Researcher: How does an antibody grip a patch rich in charged and polar side chains, which water already solvates well? That is the problem at this site on the UPF0111 protein PH0637 from Pyrococcus horikoshii.

Target: MIKMQVWKKLFAKSPFKPLIRHAEVVVQTVETLEKALDSWARGDYENMKEYAKKVDDLEDIADKIKSELRDSITSKLLMPVQRTDILEYLHMQDKIADAAEDTAKWLLIKRNLDSIPNDIKDIILKMGKESIKAAKLVYEAIKQLDNVLESGFAEKEIKKEYKIIKQIEEVESKIDGLDSKLMEIVFTSELDWKDGLYILNIARTLSNISDKAKDTAERIRVLMNK

Starting Fv: VH: QVQLVQSGAEVKKPGASVKVSCETSGYTFTRYGISWVRQAPGHGLEWMGWISAYNGRTNYAQKLQGRVTMTTDTSTSTAYMELRSLRSDDTAVYYCARTSYLPGDWVRFDYWGQGTLVTVSS VL: DIQMTQSPSSVSASVGDRVTITCRASQGIYSYLAWFQHKPGKAPKLLIYKASTLESGVPSRFSGSGSGTDFTLTISSLQPEDFATYYCQQYNTFPYTFGQGTRLEIK

Here is the predicted structure of the unmutated complex.
């Protein structure tokens, strides 16, 4: 209560506002990745390349925001949550943008996708849509954490937070199922070895988006215990 | 309201070329691909190739490689198929068909042209 | 190239009959299979896509099933307008090959 009042005066009302600002850029990054994936599936290399560059630019912005926040937070400040917990959250949330950039880099490697069967392209797109959904839910989760704080940890607001966290876990589980299905197709088909490697690496980077979204959601549980 | 209207029947001699047009209306031309399918008398449907109206990328049936060229003109929403070095076994009805390439509807041949009879005879 | 093999090559049936046509792919195509109806002098008509999804405006007596390599088109109660040639087509991998066709004739 008292530490919370001091924190609001020092950090514009909430210690979570900077994390929400970072999350906004992370969402923009993954939304731009969705446009790159859609262009990729259509075989539109030039538009995919343009969106992939925007993903890289947005990931750089997210990384700069992370560095500024890390540099501005010191162990001497009186905070309602521990500095290390905020920094661990920020690290995990930033890794979502890193994974999106990794996906974009892999998309750039192959100019002609005619050798890639449609079932593989469809599974990759489904994984992409679910991974982007997971990242957007992380944004909602950090915003809801601010509501939990503003309400003085009201039980109703905590229940809303756990509902969002559960949704993130469900999306991650769905992506794991899609990844397993894709693995089976790649290893049991007559797909060229290089195309198989290309597809599996795209799938891994998409799975990393949802894995980091889940990891970020677990850090929200830590932040709530204060 | 989606329509694909093809050019009229043609009679050609062996060794000549034919260019069939497929004028589209009622939809956004660049959001779909166009496939070309033919049927020789007494035979089944044969896929000849595909072109993306979005970026002009093509994929041709192997047996037609080197003899077929597919193009689009986005200003007129028209697809073209040119078949060169015609032989008598190229006598067929030639169809254009719209293909979706959105996820889940990647290749759905939902609207077809009326067909163009090309007769190759000496 | 993925070969598509239809069975039977032809079938004679009466109005009201149940007719089943099969299609086999030479390798897995998942659910990326379409069924077409083709009548002389007309363009082919899409009946079913994604193995089992009925195209808009197609009567519910038509149904499709299967995945992987083995697929089935069923007409539950044959109507006079259903006498035609039916084609399957795979669209998972270029080239998007057709089956050889099944002619459905009046008994």
């Amino acid at each position: 209560m008292i530490k919370m009042q001091v924190w609001k005066k020092l950090f514009a009302k909430s210690p979570f506002k900077p994390l929400i600002r970072h999350a906004e850029v992370v969402v923009q990054t993954v939304e731009t990745l969705e446009k790159a994936l859609d262009s990729w599936a259509r075989g539109d290399y030039e538009n995919m390349k343009e969106y992939a560059k925007k993903v890289d630019d947005l990931e750089d912005i997210a990384d700069k925001i992370k560095s500024e926040l890390r540099d501005s937070i010191t162990s001497k400040l009186l905070m309602p949550v521990q500095r290390t917990d905020i920094l661990e959250y920020l690290h995990m949330q930033d890794k979502i943008a890193d994974a999106a950039e990794d996906t974009a880099k892999w998309l750039l490697i192959k100019r002609n996708l005619d050798s890639i069967p449609n079932d593989i392209k469809d599974i990759i797109l489904k994984m992409g849509k679910e991974s982007i959904k997971a990242a957007k839910l992380v944004y909602e989760a950090i915003k809801q954490l601010d509501n939990v704080l503003e309400s003085g940890f009201a039980e109703k607001e905590i229940k809303k937070e756990y509902k969002i966290i559960k949704q993130i876990e469900e999306v991650e589980s769905k992506i794991d199922g899609l990844d397993s299905k894709l693995m089976e197709i790649v290893f049991t088909s007559e797909l060229d070895w290089k195309d198989g490697l290309y597809i599996l690496n795209i799938a891994r980077t998409l799975s990393n988006i949802s894995d980091k979204a889940k990891d970020t959601a677990e850090r929200i549980r830590v932040l709530m215990n204060k | 309201q989606v329509q694909l209207v093809q050019s009229g029947a043609e009679v050609k001699k062996p060794g000549a070329s034919v260019k069939v047009s497929c004028e589209t209306s009622g939809y956004t031309f660049t959001r779909y691909g166009i496939s070309w399918v033919r049927q020789a008398p007494g035979h089944g449907l044969e896929w000849m190739g595909w072109i993306s109206a979005y970026n002009g990328r093509t994929n041709y049936a192997q047996k037609l490689q080197g003899r077929v060229t597919m193009t689009t003109d986005t200003s007129t929403s028209t697809a073209y198929m040119e078949l060169r070095s015609l032989r008598s076994d190229d006598t067929a009805v030639y169809y254009c068909a719209r293909t979706s390439y959105l996820p889940g509807d990647w290749v759905r041949f939902d609207y077809w042209g009326q067909g163009t009879l090309v007769t190759v005879s000496s | 190239d993925i070969q598509m093999t239809q069975s039977p090559s032809s079938v004679s049936a009466s109005v009201g009959d149940r007719v089943t046509i099969t299609c086999r792919a030479s390798q897995g195509i998942y659910s990326y299979l379409a069924w077409f109806q083709h009548k002389p002098g007309k363009a082919p008509k899409l009946l079913i896509y994604k193995a089992s999804t009925l195209e808009s405006g197609v009567p519910s007596r038509f149904s499709g099933s299967g995945s992987g390599t083995d697929f089935t088109l069923t007409i539950s109660s044959l109507q006079p307008e259903d006498f035609a040639t039916y084609y399957c087509q795979q669209y998972n991998t270029f080239p998007y090959t057709f089956g050889q066709g099944t002619r459905l004739e009046i008994k």

Modeller: Every structure and outcome here is a computer prediction, not a measurement. Numbering is sequential along each chain; antibody residues are marked heavy or light, and all others are the target's.

At the start, heavy Tyr54 and heavy Asn55 hydrogen-bond to the stretch from Gly43 to Asn47, and heavy Arg57 forms a salt bridge with Asp114. The light chain gathers around Asn118 and Asp119, on a target helix.

Researcher: The first design combines heavy G33Y and light Y30S. Heavy Gly33 has no steady contact, while light Tyr30 lies against Asp119 and Ile185. What happens?

Modeller: Predicted affinity rises sharply, and this becomes the parent, the design that further edits build on. Light Ser30 hydrogen-bonds to Asp119, and heavy Tyr101 gains hydrogen bonds to Asn118 and Lys121. Heavy Tyr33 makes no lasting contact. A short hydroxyl side chain plausibly suits the carboxylate better than a ring does, but this comparison cannot separate the edits.

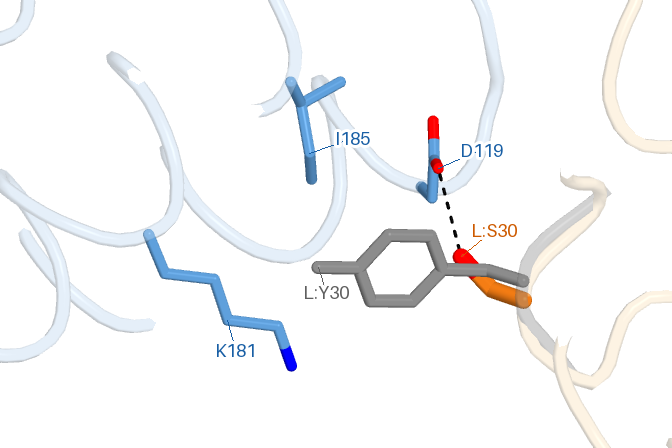
Light Y30S, with the old side chain gray, the new one orange, and target Asp119, Lys181 and Ile185 blue. The close-ups each come from a single predicted structure, whose polar contacts are dashed; only those that persist from model to model count as bonds in the text.

Researcher: What about heavy N59H, P103R and V107Y with light Q27H and T93V? In the parent, heavy Asn59 hydrogen-bonds to Asp114 and heavy Pro103 rests on Leu125. Heavy Val107, light Gln27 and light Thr93 graze Asn118, Glu190 and Pro117, respectively.

Modeller: That design ranks far worse and is dropped. The edited positions keep or extend their contacts, and heavy Arg103 forms salt bridges with Glu34 and Asp38. However, it also approaches the positive Lys129, while heavy Tyr54 and heavy Tyr101 lose hydrogen bonds. Repulsion or the loss of proline's stiffness could contribute, though no single edit can be blamed.

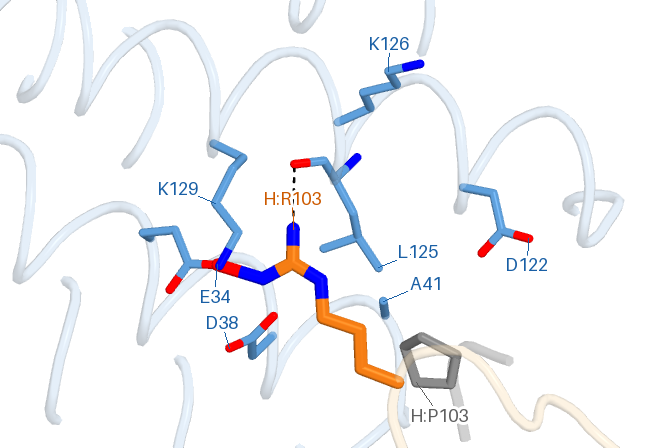
Heavy P103R, with target residues including Glu34, Asp38, Leu125 and Lys129.

Researcher: Suppose heavy Y33G restores the glycine, alongside light K50Y. Neither old residue steadily touches the target.

Modeller: The modelled interaction gets slightly weaker, so the parent stays. Neither replacement makes a steady contact, but heavy Tyr101 loses its hydrogen bonds to Asn118 and Lys121. So small a decline suggests that the earlier gain does not depend mainly on heavy Tyr33.

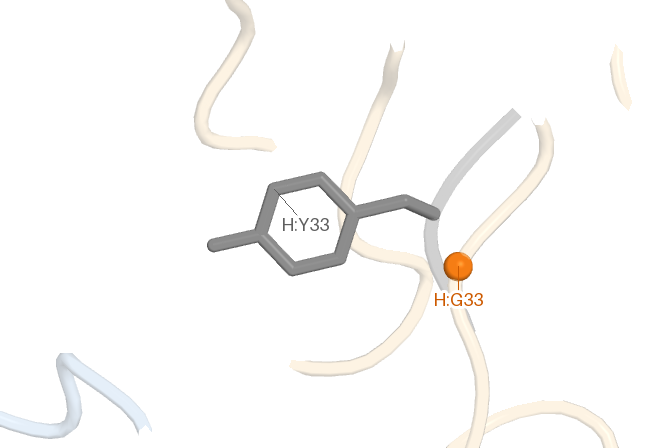
Heavy Y33G, with no target residue near enough to draw.

Researcher: And heavy Y33G with heavy R31D and L102E? Of the old residues, only heavy Leu102 has a steady partner, Arg42.

Modeller: Predicted affinity decreases slightly, and the edits are not kept. Heavy Glu102 forms a salt bridge with Arg42, the other new residues stay clear of the target, and heavy Tyr101 again loses its hydrogen bonds. Charges must shed water to pair, so the bridge may offer little over leucine's packing.

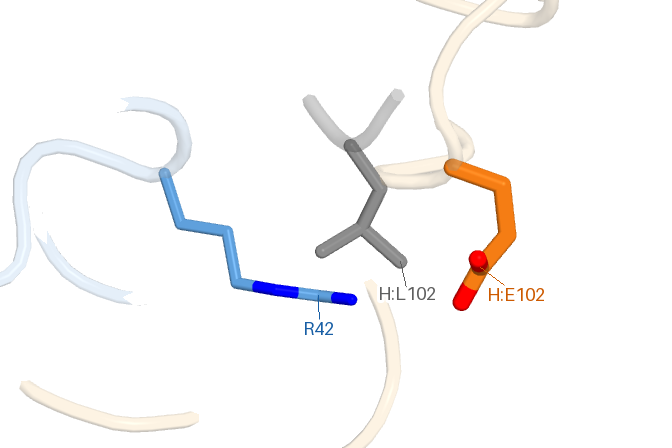
Heavy L102E beside target Arg42.

Researcher: Another design joins heavy R31D and Y33G to light G28S, F94Y and Y96W. Light Phe94 brushes Asp114, light Tyr96 brushes Asn118, and the rest have no regular contact. How does it fare?

Modeller: The modelled interface improves slightly, and all five edits pass into the new parent. Light Tyr94 packs against Asp114, light Trp96 only skims Asn118, and heavy Tyr54 gains a hydrogen bond to Asn47. The larger aromatics may fit more snugly, though neither is tested alone. Heavy Tyr101 loses no bonds this time, so glycine at heavy 33 need not disrupt them.

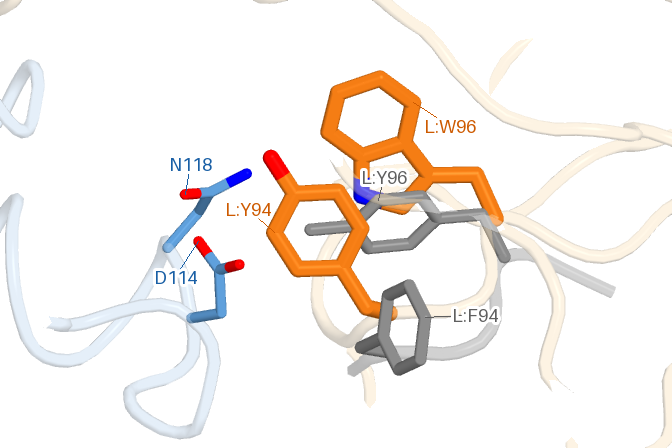
Light F94Y and Y96W, with target Asp114 and Asn118.

Researcher: What does light Q27K do alone? The glutamine just reaches Glu190.

Modeller: Predicted affinity falls, leaving the parent in place. The lysine makes a salt bridge with Glu190, but elsewhere like charges draw together: heavy Asp105 with Asp122, and light Lys50 with Lys126. Those repulsions may outweigh the new pair.

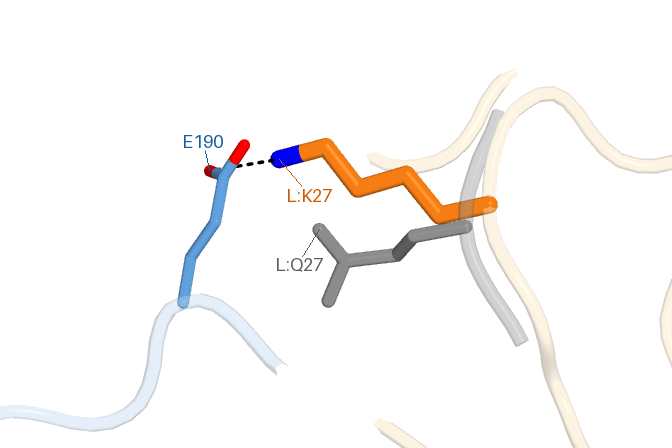
Light Q27K beside target Glu190.

Researcher: Take light T93W with light W96Y. The old residues have only glancing contact, with Pro117 and Asn118 respectively.

Modeller: The design ranks about the same, and the parent is retained. Light Trp93 spreads over Pro117, Ser189 and Leu191, while light Tyr96 hydrogen-bonds to Asn118. Either these contacts add little or the edits offset each other.

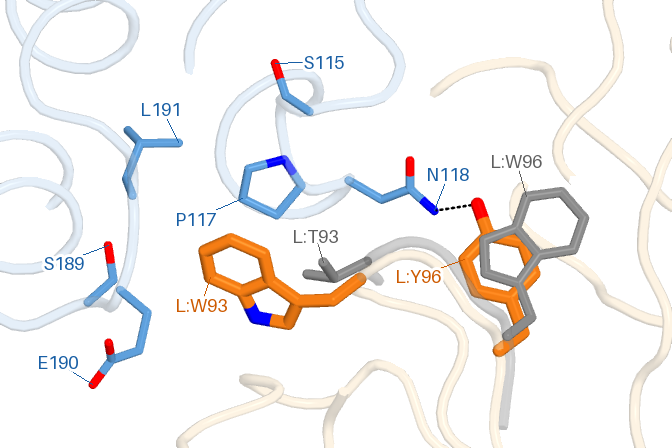
Light T93W and W96Y, with target residues including Pro117, Asn118, Ser189 and Leu191.

Researcher: How about heavy L102K and light S28Y? In this parent, neither position holds a steady contact.

Modeller: Predicted affinity hardly moves, and neither edit is carried forward. Heavy Lys102 grazes Arg42, and light Tyr28 grazes Asp119. Heavy Trp106 gains packing against Arg42, which perhaps balances the hydrogen bonds lost by heavy Tyr54 and light Ser30.

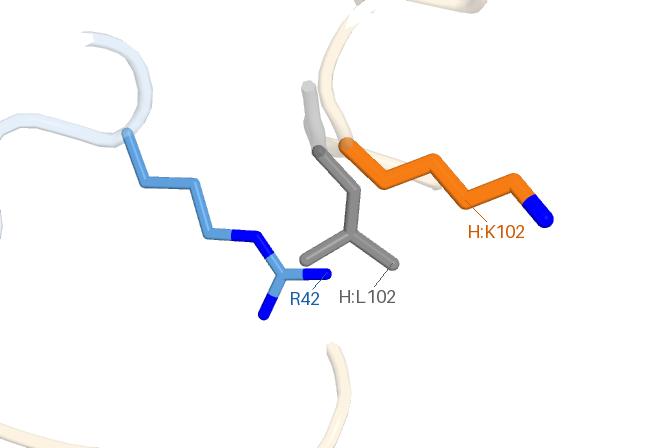
Heavy L102K beside target Arg42.

Researcher: Heavy Gly56, in CDR-H2, also lacks a steady partner. What follows from heavy G56K?

Modeller: The modelled interface deteriorates, so glycine stays. The lysine finds no partner either, and nearby heavy Tyr54 loses its hydrogen bond to Asn47. Glycine permits backbone angles that other residues resist, so a change in loop shape is a possible cause.

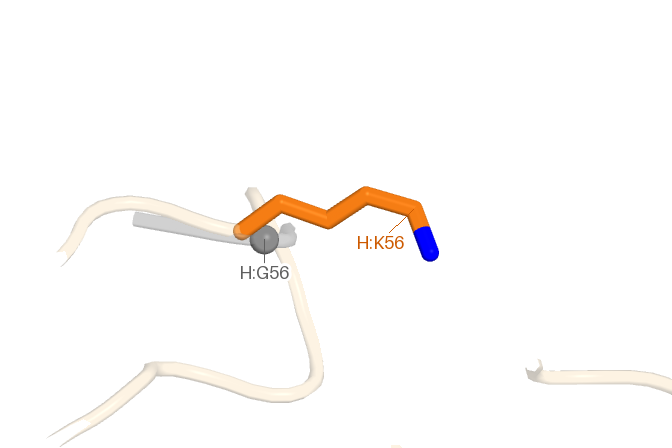
Heavy G56K, with no target residue within drawing range.

Researcher: Now pair light Q27K with light T93Y. The glutamine lightly touches Glu190, and the threonine lightly touches Pro117.

Modeller: Predicted affinity increases, and both edits enter the parent. Light Tyr93 packs against Pro117, while light Lys27 merely brushes Glu190. Since light Q27K alone ranks worse, the tyrosine makes the difference here. Aromatic faces sit well against proline rings, which is a likely reason.

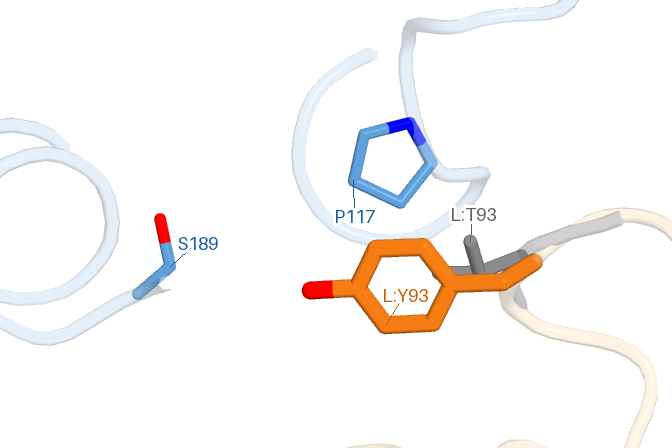
Light T93Y, with target Pro117 and Ser189.

Researcher: What if two rings grow, through heavy Y54W and light Y93W? Heavy Tyr54 lies against Asp44 and hydrogen-bonds to it and Asn47; light Tyr93 covers Pro117.

Modeller: The ranking is essentially level, so both tyrosines remain. Heavy Trp54 packs against Arg42 and Asp44 without those hydrogen bonds, and light Trp93 extends from Pro117 to Ser189 and Leu191. Broader packing may simply compensate for the lost polar contacts.

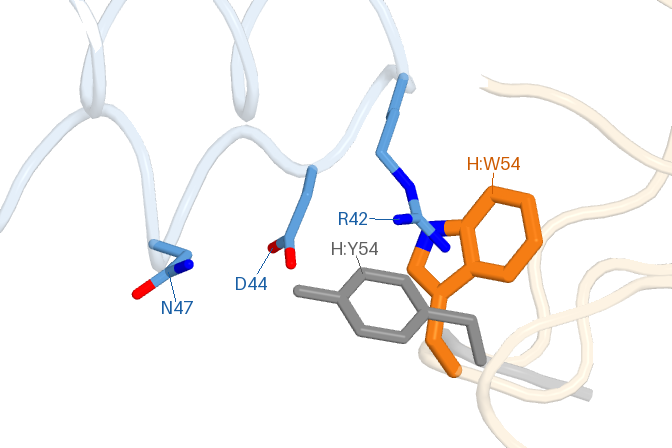
Heavy Y54W, with target Arg42, Asp44 and Asn47.

Researcher: Consider light S28R, S31D and W96Y. The serines have no stable contact, and the tryptophan skims Asn118.

Modeller: This ranks slightly worse and is set aside. Light Tyr96 hydrogen-bonds to Asn118, light Arg28 just reaches Thr188, and light Asp31 has no partner. These contacts do not explain the decline.

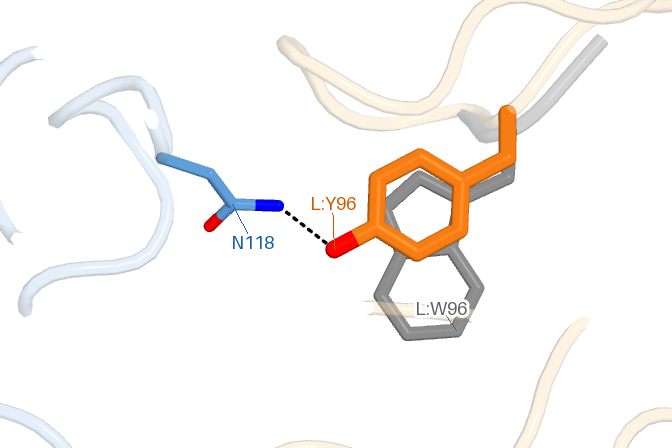
Light W96Y beside target Asn118.

Researcher: And light S31D and W96Y with light K27Q? The serine has no steady contact, the tryptophan grazes Asn118, and the lysine grazes Glu190.

Modeller: The modelled interaction gets weaker, and the parent stands. Light Tyr96 again bonds to Asn118, light Gln27 brushes Glu190, and light Asp31 stays unpaired. Heavy Tyr54 loses its hydrogen bond to Asp44, while heavy Trp106 gains contact with Leu125 but gives up packing against Lys121 and bonding to Asp122. Those indirect losses may account for the fall.

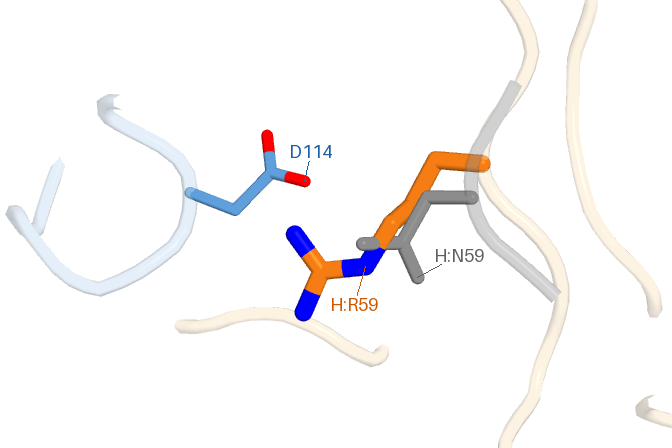
Heavy N59R beside target Asp114.

Researcher: What about heavy N59R alone? The asparagine hydrogen-bonds to Asp114.

Modeller: Predicted affinity decreases, so the asparagine is kept. Heavy Arg59 packs against Asp114 and forms a salt bridge, but heavy Tyr54 loses its hold on Asp44, and heavy Trp106 leaves Ala41. The longer side chain may nudge the heavy chain out of position.

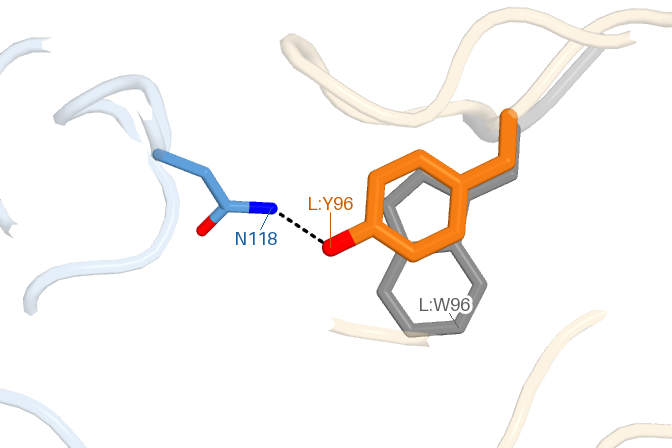
Light W96Y, with target Asn118.

Researcher: Which design ranks best overall?

Modeller: The one carrying heavy R31D and light Q27K, G28S, Y30S, T93Y, F94Y and Y96W. It ranks far better than the start, and its interface is predicted with confidence.

Its sequence: VH: QVQLVQSGAEVKKPGASVKVSCETSGYTFTDYGISWVRQAPGHGLEWMGWISAYNGRTNYAQKLQGRVTMTTDTSTSTAYMELRSLRSDDTAVYYCARTSYLPGDWVRFDYWGQGTLVTVSS VL: DIQMTQSPSSVSASVGDRVTITCRASKSISSYLAWFQHKPGKAPKLLIYKASTLESGVPSRFSGSGSGTDFTLTISSLQPEDFATYYCQQYNYYPWTFGQGTRLEIK

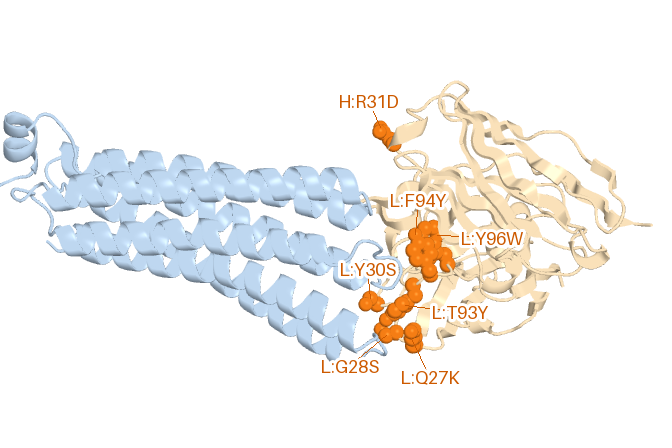
The whole final complex, with the target pale blue, the binder pale orange, and side chains that differ from the start as orange spheres.

Researcher: What does this target want from a binder?

Modeller: The predictions favor neutral hydrogen-bonding groups surrounded by aromatic rings. Light Ser30, light Asn92 and the backbone of light Tyr91 hold the Asn118 and Asp119 pair, while tyrosines at light 32, 93 and 94 meet Asp122, Pro117 and Asp114. Heavy Tyr54 bonds to Asp44 and Asn47, and compact asparagines at heavy 55 and 59 reach Gly43 and Asp114. In CDR-H3, heavy Tyr101 and heavy Trp106 engage the helix around Lys121, while heavy Leu102 and heavy Pro103 supply nonpolar packing against Arg42 and Leu125.

They favor keeping heavy Gly56 and, less certainly, light Trp96, and show no clear benefit from tryptophan at heavy 54 or light 93. They discourage adding a charge just because an opposite one lies nearby: every design in which an edited residue forms a new salt bridge ranks below its parent.